User: The target is thioredoxin from Micrococcales.

Target sequence: MTAKATTSATFEQDVLQADGPVLVDFWAEWCGPCRMVSPVLDEIAAENPDKITVLKLNVDENPDLAMKYQITSIPAMKVFDKGEVKTSIIGAKPKFALEQDLADYLK

Starting binder: SKREELMELLRIAIEMVENFPFEDEEEKEMLLESLELDLEVVEEIPDKKLLKAAESIIGFLEFFLDYTKNEDVKKLVEEIKDMFVDFLIENQ

The predicted pose of the binder on its target:
């Protein structure tokens, strides 16, 4: 299953006002490594549906949000909880490393 | 063209990784998967995004230099990275 997209128009509702932790996957079409990370994140979300939600944000289509959250390199992931960034993960990583980074949420 | 040059560099990089005697097969698979996806990306995107794609390729290789603990793999990845850095210098 593919994670839902979020945009500048929906981000407040989808992410900042969400009831639980939301991982936002920042990506772009030109980012080859993003294609490697996205299915791993979809898998983690599918295995942990009550613990974390994964959404995707295209930085070319939403440059205002990319600038606001200081996305200078992709792939980049940020976990939002209660409207605040709690965790930032940068770079392509295998599933076990991403699960370690997310361990506080996947318990 | 820039696209054809970048795709050729990616094919060379893939061959270099395929022929290298990795001790850790997961490292080999990770590099190959990334480079093969980069080849798909470069084939698909508009010309104006090609330099961004090259920057992204370099970014992953820099991450990989920090990821691997094998000094011979680091040398391989540095050689591969240098090809794409040269591409950027020549095409900016």
């Amino acid at each position: 299953m593919t994670a839902k997209a979020t945009t500048s128009a929906t981000f407040e509702q989808d992410v900042l006002q969400a009831d639980g932790p939301v991982l936002v996957d920042f990506w772009a079409e030109w980012c080859g490594p993003c294609r490697m990370v996205s299915p791993v994140l979809d898998e983690i979300a599918a295995e942990n549906p009550d613990k974390i939600t994964v959404l995707k944000l295209n930085v070319d289509e939403n440059p205002d949000l990319a600038m606001k959250y200081q996305i200078t390199s992709i792939p980049a992931m940020k976990v939002f909880d209660k409207g605040e960034v709690k965790t930032s993960i940068i770079g392509a990583k295998p599933k076990f490393a991403l699960e370690q980074d997310l361990a506080d949420y996947l318990k | 063209s820039k696209r054809e040059e970048l795709m050729e560099l990616l094919r060379i990089a893939i061959e270099m990784v395929e022929n290298f005697p990795f001790e850790d097969e997961e490292e080999k698979e990770m590099l190959l998967e990334s480079l093969e996806l980069d080849l798909e990306v470069v084939e698909e995107i508009p010309d104006k995004k090609l330099l961004k794609a090259a920057e992204s390729i370099i970014g992953f290789l820099e991450f990989f230099l920090d990821y691997t603990k094998n000094e011979d793999v680091k040398k391989l990845v540095e050689e591969i990275k240098d090809m794409f850095v040269d591409f950027l210098i020549e095409n900016q």

All structures and changes in binding are computational predictions, unconfirmed by measurement.

What does the binder mutation Ser56Ala do?

Model: It performs about as well as the starting design in silico. On binder helix 3, serine rests against target Trp30. Alanine keeps that contact and adds target Cys31, while binder Val41 picks up target Gly32. The hydroxyl seems dispensable, but the starting sequence remains the working design.

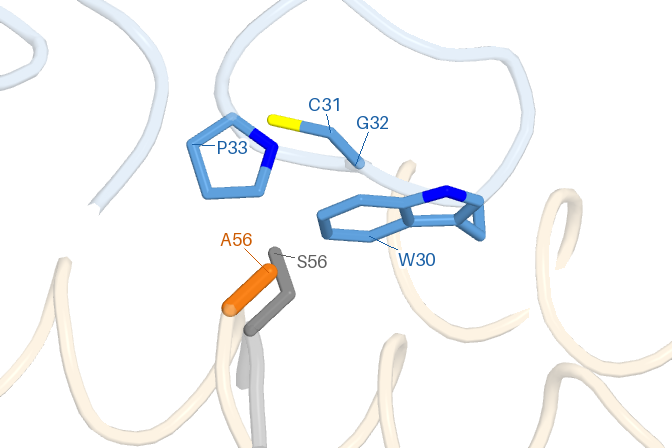
Ser56Ala is shown with the old side chain in gray, the new one in orange, and target Trp30, Cys31, Gly32 and Pro33 in blue. Here and below, any dashes link polar atoms that lie close in one sampled model; the description keeps to bonds found in a majority of the models.

User: What about Ala53Leu?

Model: This variant underperforms by a wide margin in silico. Ala53, on binder helix 3, only grazes target Trp30, and with leucine there is no reliably predicted complex. The larger side chain may have too little room beside the indole ring.

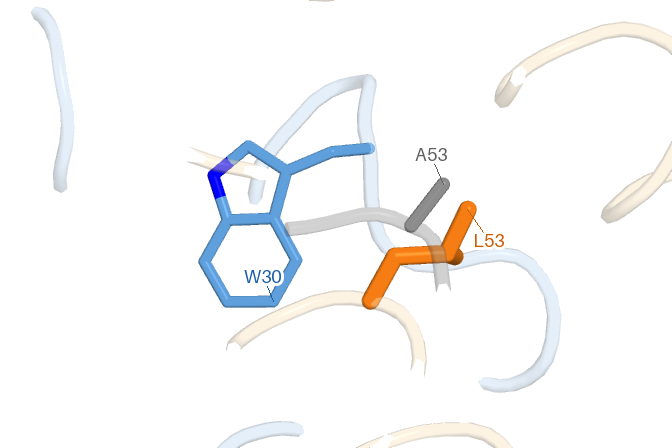
Ala53Leu is shown beside target Trp30.

User: And Asp38Phe?

Model: It heavily underperforms in silico. The aspartate on binder helix 2 lies at the edge of contact with target Gly32 and Pro33. With phenylalanine, the binder cannot be placed with confidence, perhaps because the ring obstructs its approach to that target helix.

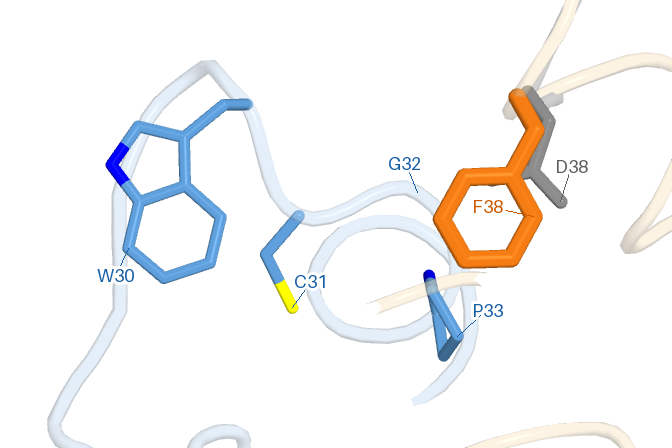
Asp38Phe appears with target Trp30, Cys31, Gly32 and Pro33.

User: How do Glu33Arg, Asp38Glu, Glu40Lys and Ala53Pro fare together?

Model: Together they underperform severely in silico, leaving no dependable binding pose. Beforehand, binder Glu33 lies against target Met36, while binder Asp38, Glu40 and Ala53 skim the target. Proline could disrupt helix 3, and the new positive charges could repel target Arg35, but no single mutation can be blamed.

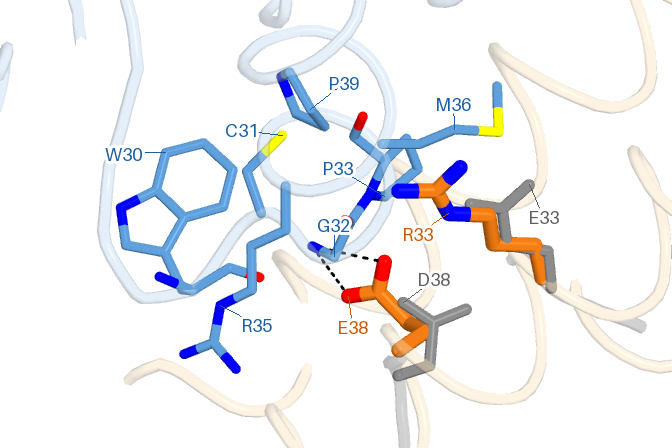
Asp38Glu and Glu33Arg are shown with target residues including Gly32, Pro33, Arg35 and Met36.

User: What happens with Val73Ala?

Model: The variant outperforms in silico and becomes the working design. Neither valine nor alanine at this site on binder helix 4 keeps a steady hold on the target, so the contacts do not explain the gain.

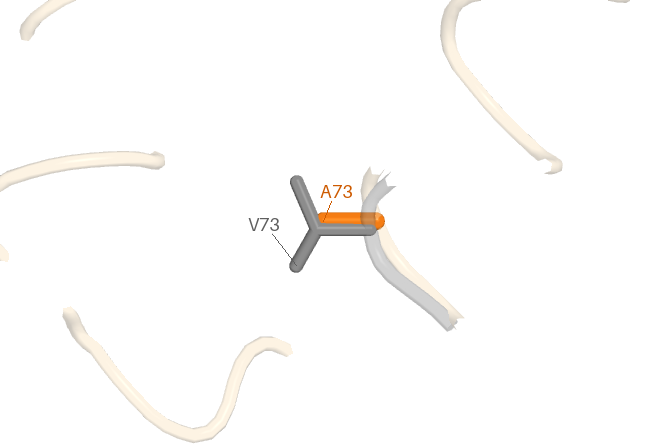
Val73Ala is shown with no target residue near enough to draw.

User: How does Met30Phe compare?

Model: It outperforms the working design in silico and is carried forward. Methionine on binder helix 2 merely brushes target Met36, Ala92 and Pro94. Phenylalanine settles against target Met36, Lys93 and Pro94, and binder Ser34 also gains contact with target Met36. A broad, rigid ring probably covers this largely nonpolar patch better than a flexible chain does.

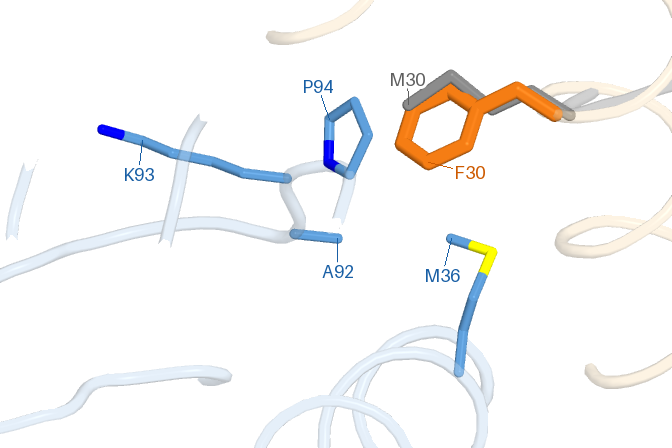
Met30Phe is drawn with target Met36, Ala92, Lys93 and Pro94.

User: What does Val41Asp do?

Model: In silico, it underperforms drastically. Valine on binder helix 2 sits against target Trp30 and Arg35, whereas aspartate yields no trustworthy complex. Even with an arginine nearby, stripping water from a carboxylate beside the tryptophan likely costs too much.

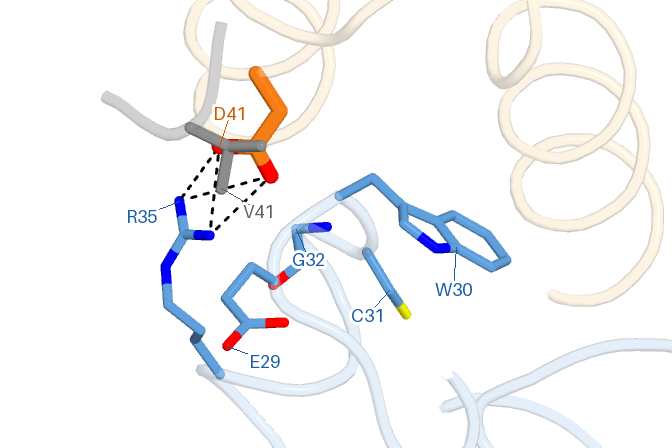
Val41Asp is shown among target Glu29, Trp30, Cys31, Gly32 and Arg35.

User: And Phe60Tyr?

Model: Tyrosine greatly underperforms phenylalanine in silico. The original ring on binder helix 3 nestles among target Pro33, Met36 and Ala92, and the variant has no reliable placement. The only addition is a hydroxyl, which suggests that this nonpolar site lacks the room or a hydrogen-bond partner for it at the ring's tip.

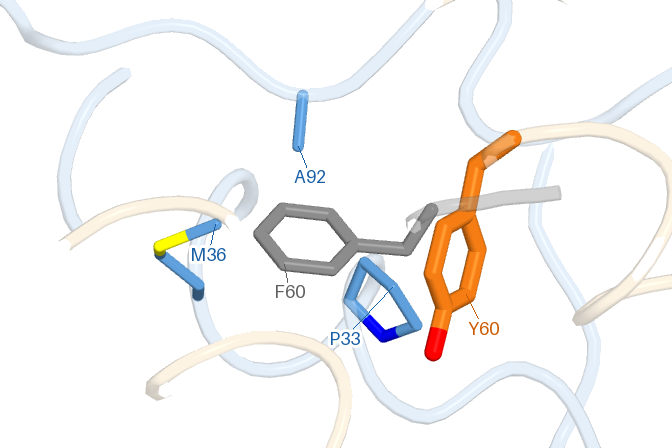
Phe60Tyr appears beside target Pro33, Met36 and Ala92.

User: What about Ser56Glu?

Model: It underperforms by a large margin in silico. Serine's contact with target Trp30 gives way to a complex that cannot be modelled confidently. Since alanine is tolerated here, the likely problem is forcing a longer, charged group into a sheltered spot.

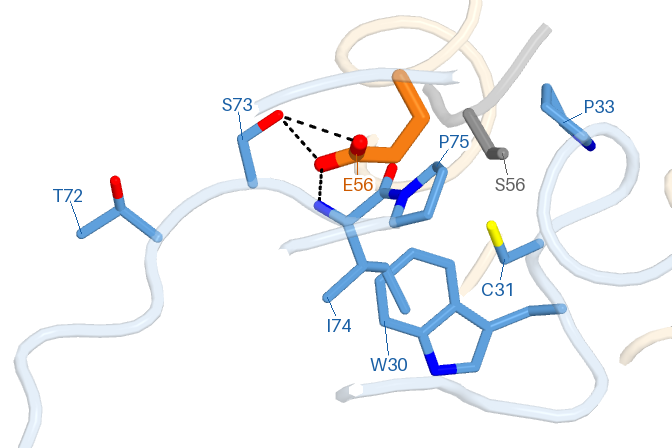
Ser56Glu is shown with target residues including Trp30, Cys31, Pro33 and Ile74.

User: How does Tyr67Ile fare?

Model: This one underperforms in silico. Tyrosine on binder helix 3 lightly touches target Pro94, while isoleucine makes no lasting target contact. Binder Ser34 also loses target Met36, so the shorter, branched side chain may subtly change how this edge of the binder sits.

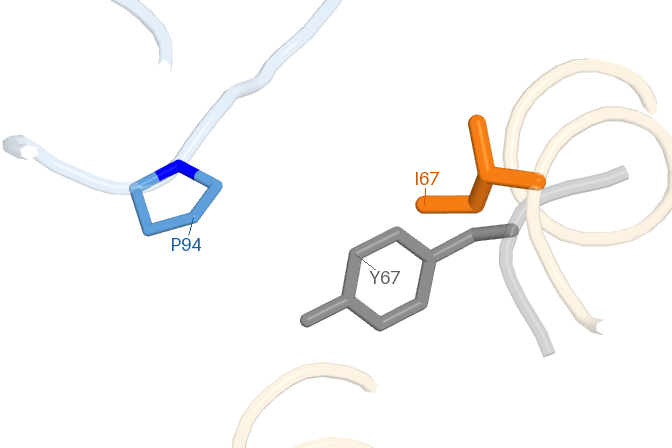
Tyr67Ile is drawn near target Pro94.

User: What comes of combining Ser34Gly, Leu37Glu, Ser56Ala and Phe63Asn?

Model: The combination outperforms in silico, and all four mutations enter the working design. On binder helix 2, Gly34 keeps only a trace of serine's contact with target Met36. Binder Leu37 lies against target Arg35 and Met36, whereas glutamate there meets target Gly32 and Arg35, plausibly suiting the arginine's charge. Binder Val41 gains target Gly32 too.

On binder helix 3, Ala56 stays against target Trp30. Binder Phe63 leans on target Ala92 and Lys93, while its asparagine replacement meets target Gly91 and hydrogen bonds to the backbone of target Ala92. An amide is a natural partner for exposed loop backbone, but the gain cannot be assigned to any one mutation.

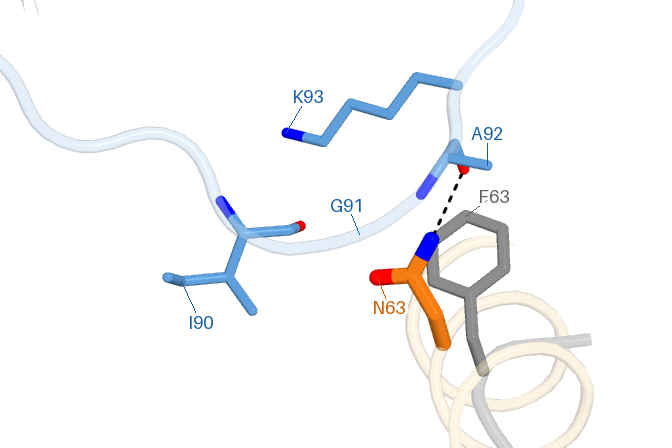
Phe63Asn is shown with target Ile90, Gly91, Ala92 and Lys93.

User: What does Ile45Tyr do?

Model: It sharply underperforms the working design in silico. Isoleucine in this binder loop rests on target Trp30, and tyrosine keeps that contact while reaching target Glu29. The contacts alone do not explain the loss, though the bulkier ring may fit poorly.

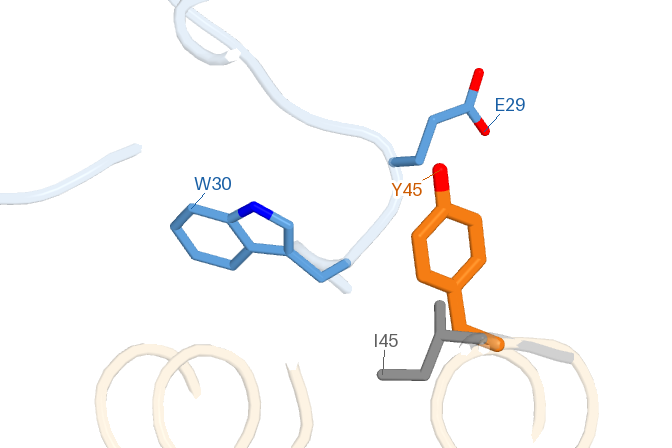
Ile45Tyr appears with target Glu29 and Trp30.

User: And Met16Arg?

Model: It roughly matches the working design in silico and is not kept. Neither residue on binder helix 1 steadily contacts the target. A salt bridge between binder Glu40 and target Arg35 disappears, suggesting that this pairing is not essential.

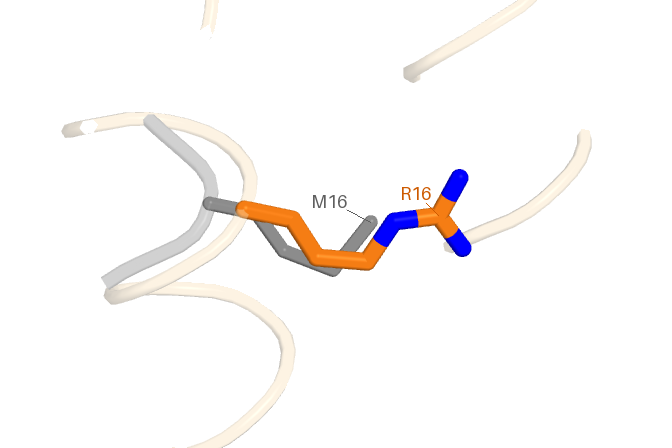
Met16Arg is shown with no target residue within drawing range.

User: How about Asp38Ser?

Model: Serine outperforms aspartate in silico and joins the working design. Both only skim target Gly32 and Pro33, but binder Ala53 now rests on target Trp30, and binder Ala56 reaches target Cys31. A small, neutral residue may let the surfaces settle closer, which also fits the poor result with phenylalanine.

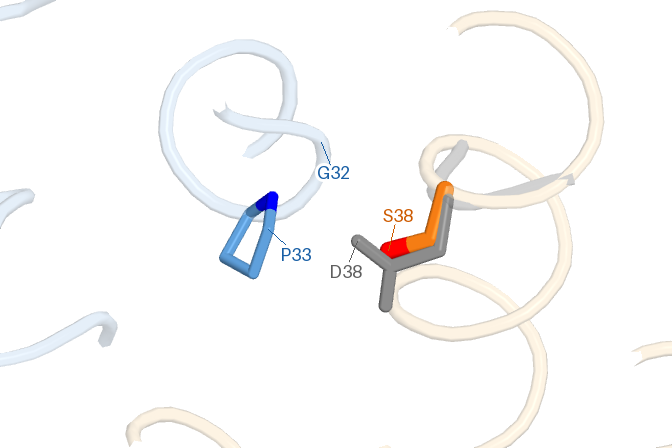
Asp38Ser is drawn beside target Gly32 and Pro33.

User: What happens with Lys49Thr?

Model: The variant comes out about level in silico, so the working design keeps lysine. On binder helix 3, lysine lies along target Trp30 and forms a salt bridge with target Asp60. Threonine retains only the tryptophan contact, implying that the bridge adds little, as is common for charge pairs exposed to water.

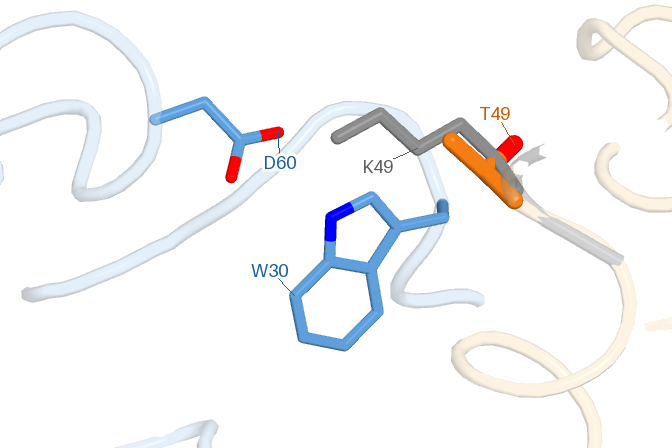
Lys49Thr is shown with target Trp30 and Asp60.

User: How do Glu33Trp, Ile45Tyr, Ala56Phe and Phe60Leu do together?

Model: They strongly underperform in silico. At binder position 33, tryptophan keeps target Met36 and adds target Pro39. Binder Tyr45 retains target Trp30 and gains target Glu29, including a backbone hydrogen bond. Binder Phe56 extends alanine's contacts with target Trp30 and Cys31 to target Pro33 and Ile74. Binder Glu37 also forms a salt bridge with target Arg35, and binder Asn63 hydrogen bonds to the backbone of target Ile90.

However, binder Leu60 keeps only target Pro33, giving up target Met36 and Ala92. Binder Lys49 loses its bridge to target Asp60, and binder Ala53 leaves target Trp30. The added bulk may spoil a close fit despite the new contacts. Ile45Tyr is very unfavorable alone, but the other mutations' shares are unresolved.

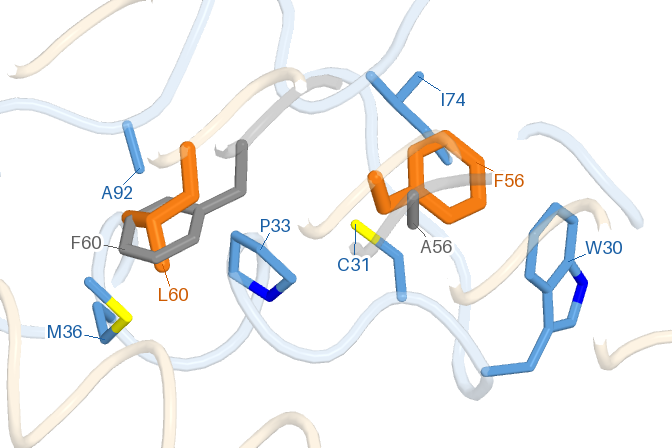
Ala56Phe and Phe60Leu appear with target Trp30, Cys31, Pro33, Met36, Ile74 and Ala92.

User: What about Phe60Glu?

Model: Glutamate underperforms in silico. It preserves contact with target Pro33 and Ala92 and adds a hydrogen bond to the latter's backbone, but loses target Met36. That bond apparently cannot make up for the ring's nonpolar packing.

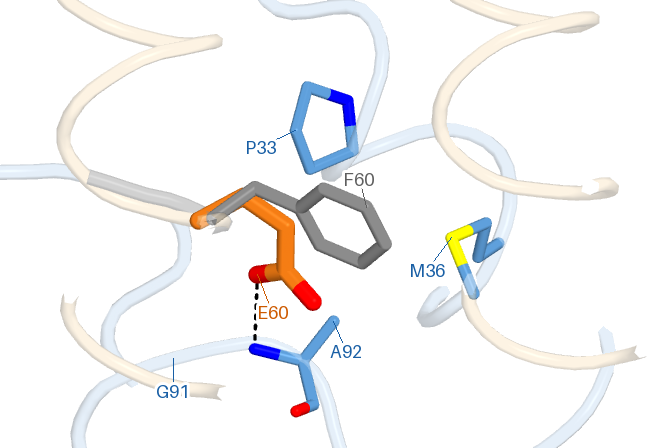
Phe60Glu is shown with target Pro33, Met36, Gly91 and Ala92.

User: Which design is best overall, and what does this target want from a binder?

Model: The best is the working design carrying Met30Phe, Ser34Gly, Leu37Glu, Asp38Ser, Ser56Ala, Phe63Asn and Val73Ala. It far outperforms the start in silico, with a confidently predicted interface.

Final binder: SKREELMELLRIAIEMVENFPFEDEEEKEFLLEGLEESLEVVEEIPDKKLLKAAEAIIGFLENFLDYTKNEDAKKLVEEIKDMFVDFLIENQ

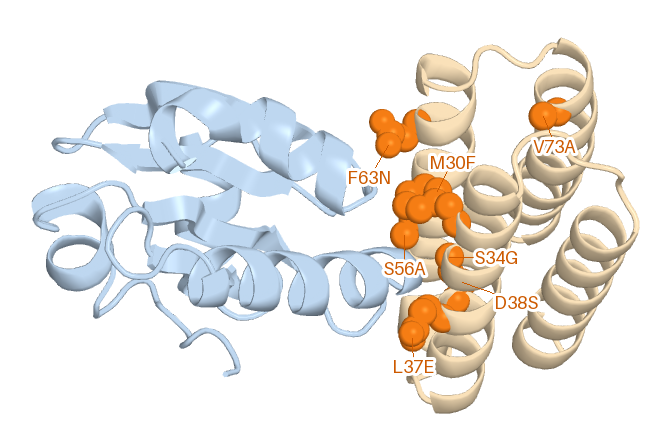
The whole complex shows the target in pale blue and the binder in pale orange, with side chains that differ from the start as orange spheres.

The predictions favor a close fit around target Trp30, made by nonpolar Val41 and Ile45, small Ala53 and Ala56, and the chains of Lys49 and Lys52 on the binder. Serine also serves at binder position 56, as does threonine at 49. They favor phenylalanine at binder positions 30 and 60, together covering target Pro33, Met36 and the loop from Ala92 to Pro94, and a small, neutral residue at binder position 38.

Around this core, the favored design sets binder Glu37, Glu40 and Glu44 near target Arg35, and binder Asn63 against the backbone of target Ala92, though their individual benefits are unproven. Tyrosine is preferred to isoleucine at binder position 67.

On the binder, the predictions argue against extra bulk at positions 38, 45 and 53, negative charge at 41 and 56, and a hydroxyl or carboxylate at 60.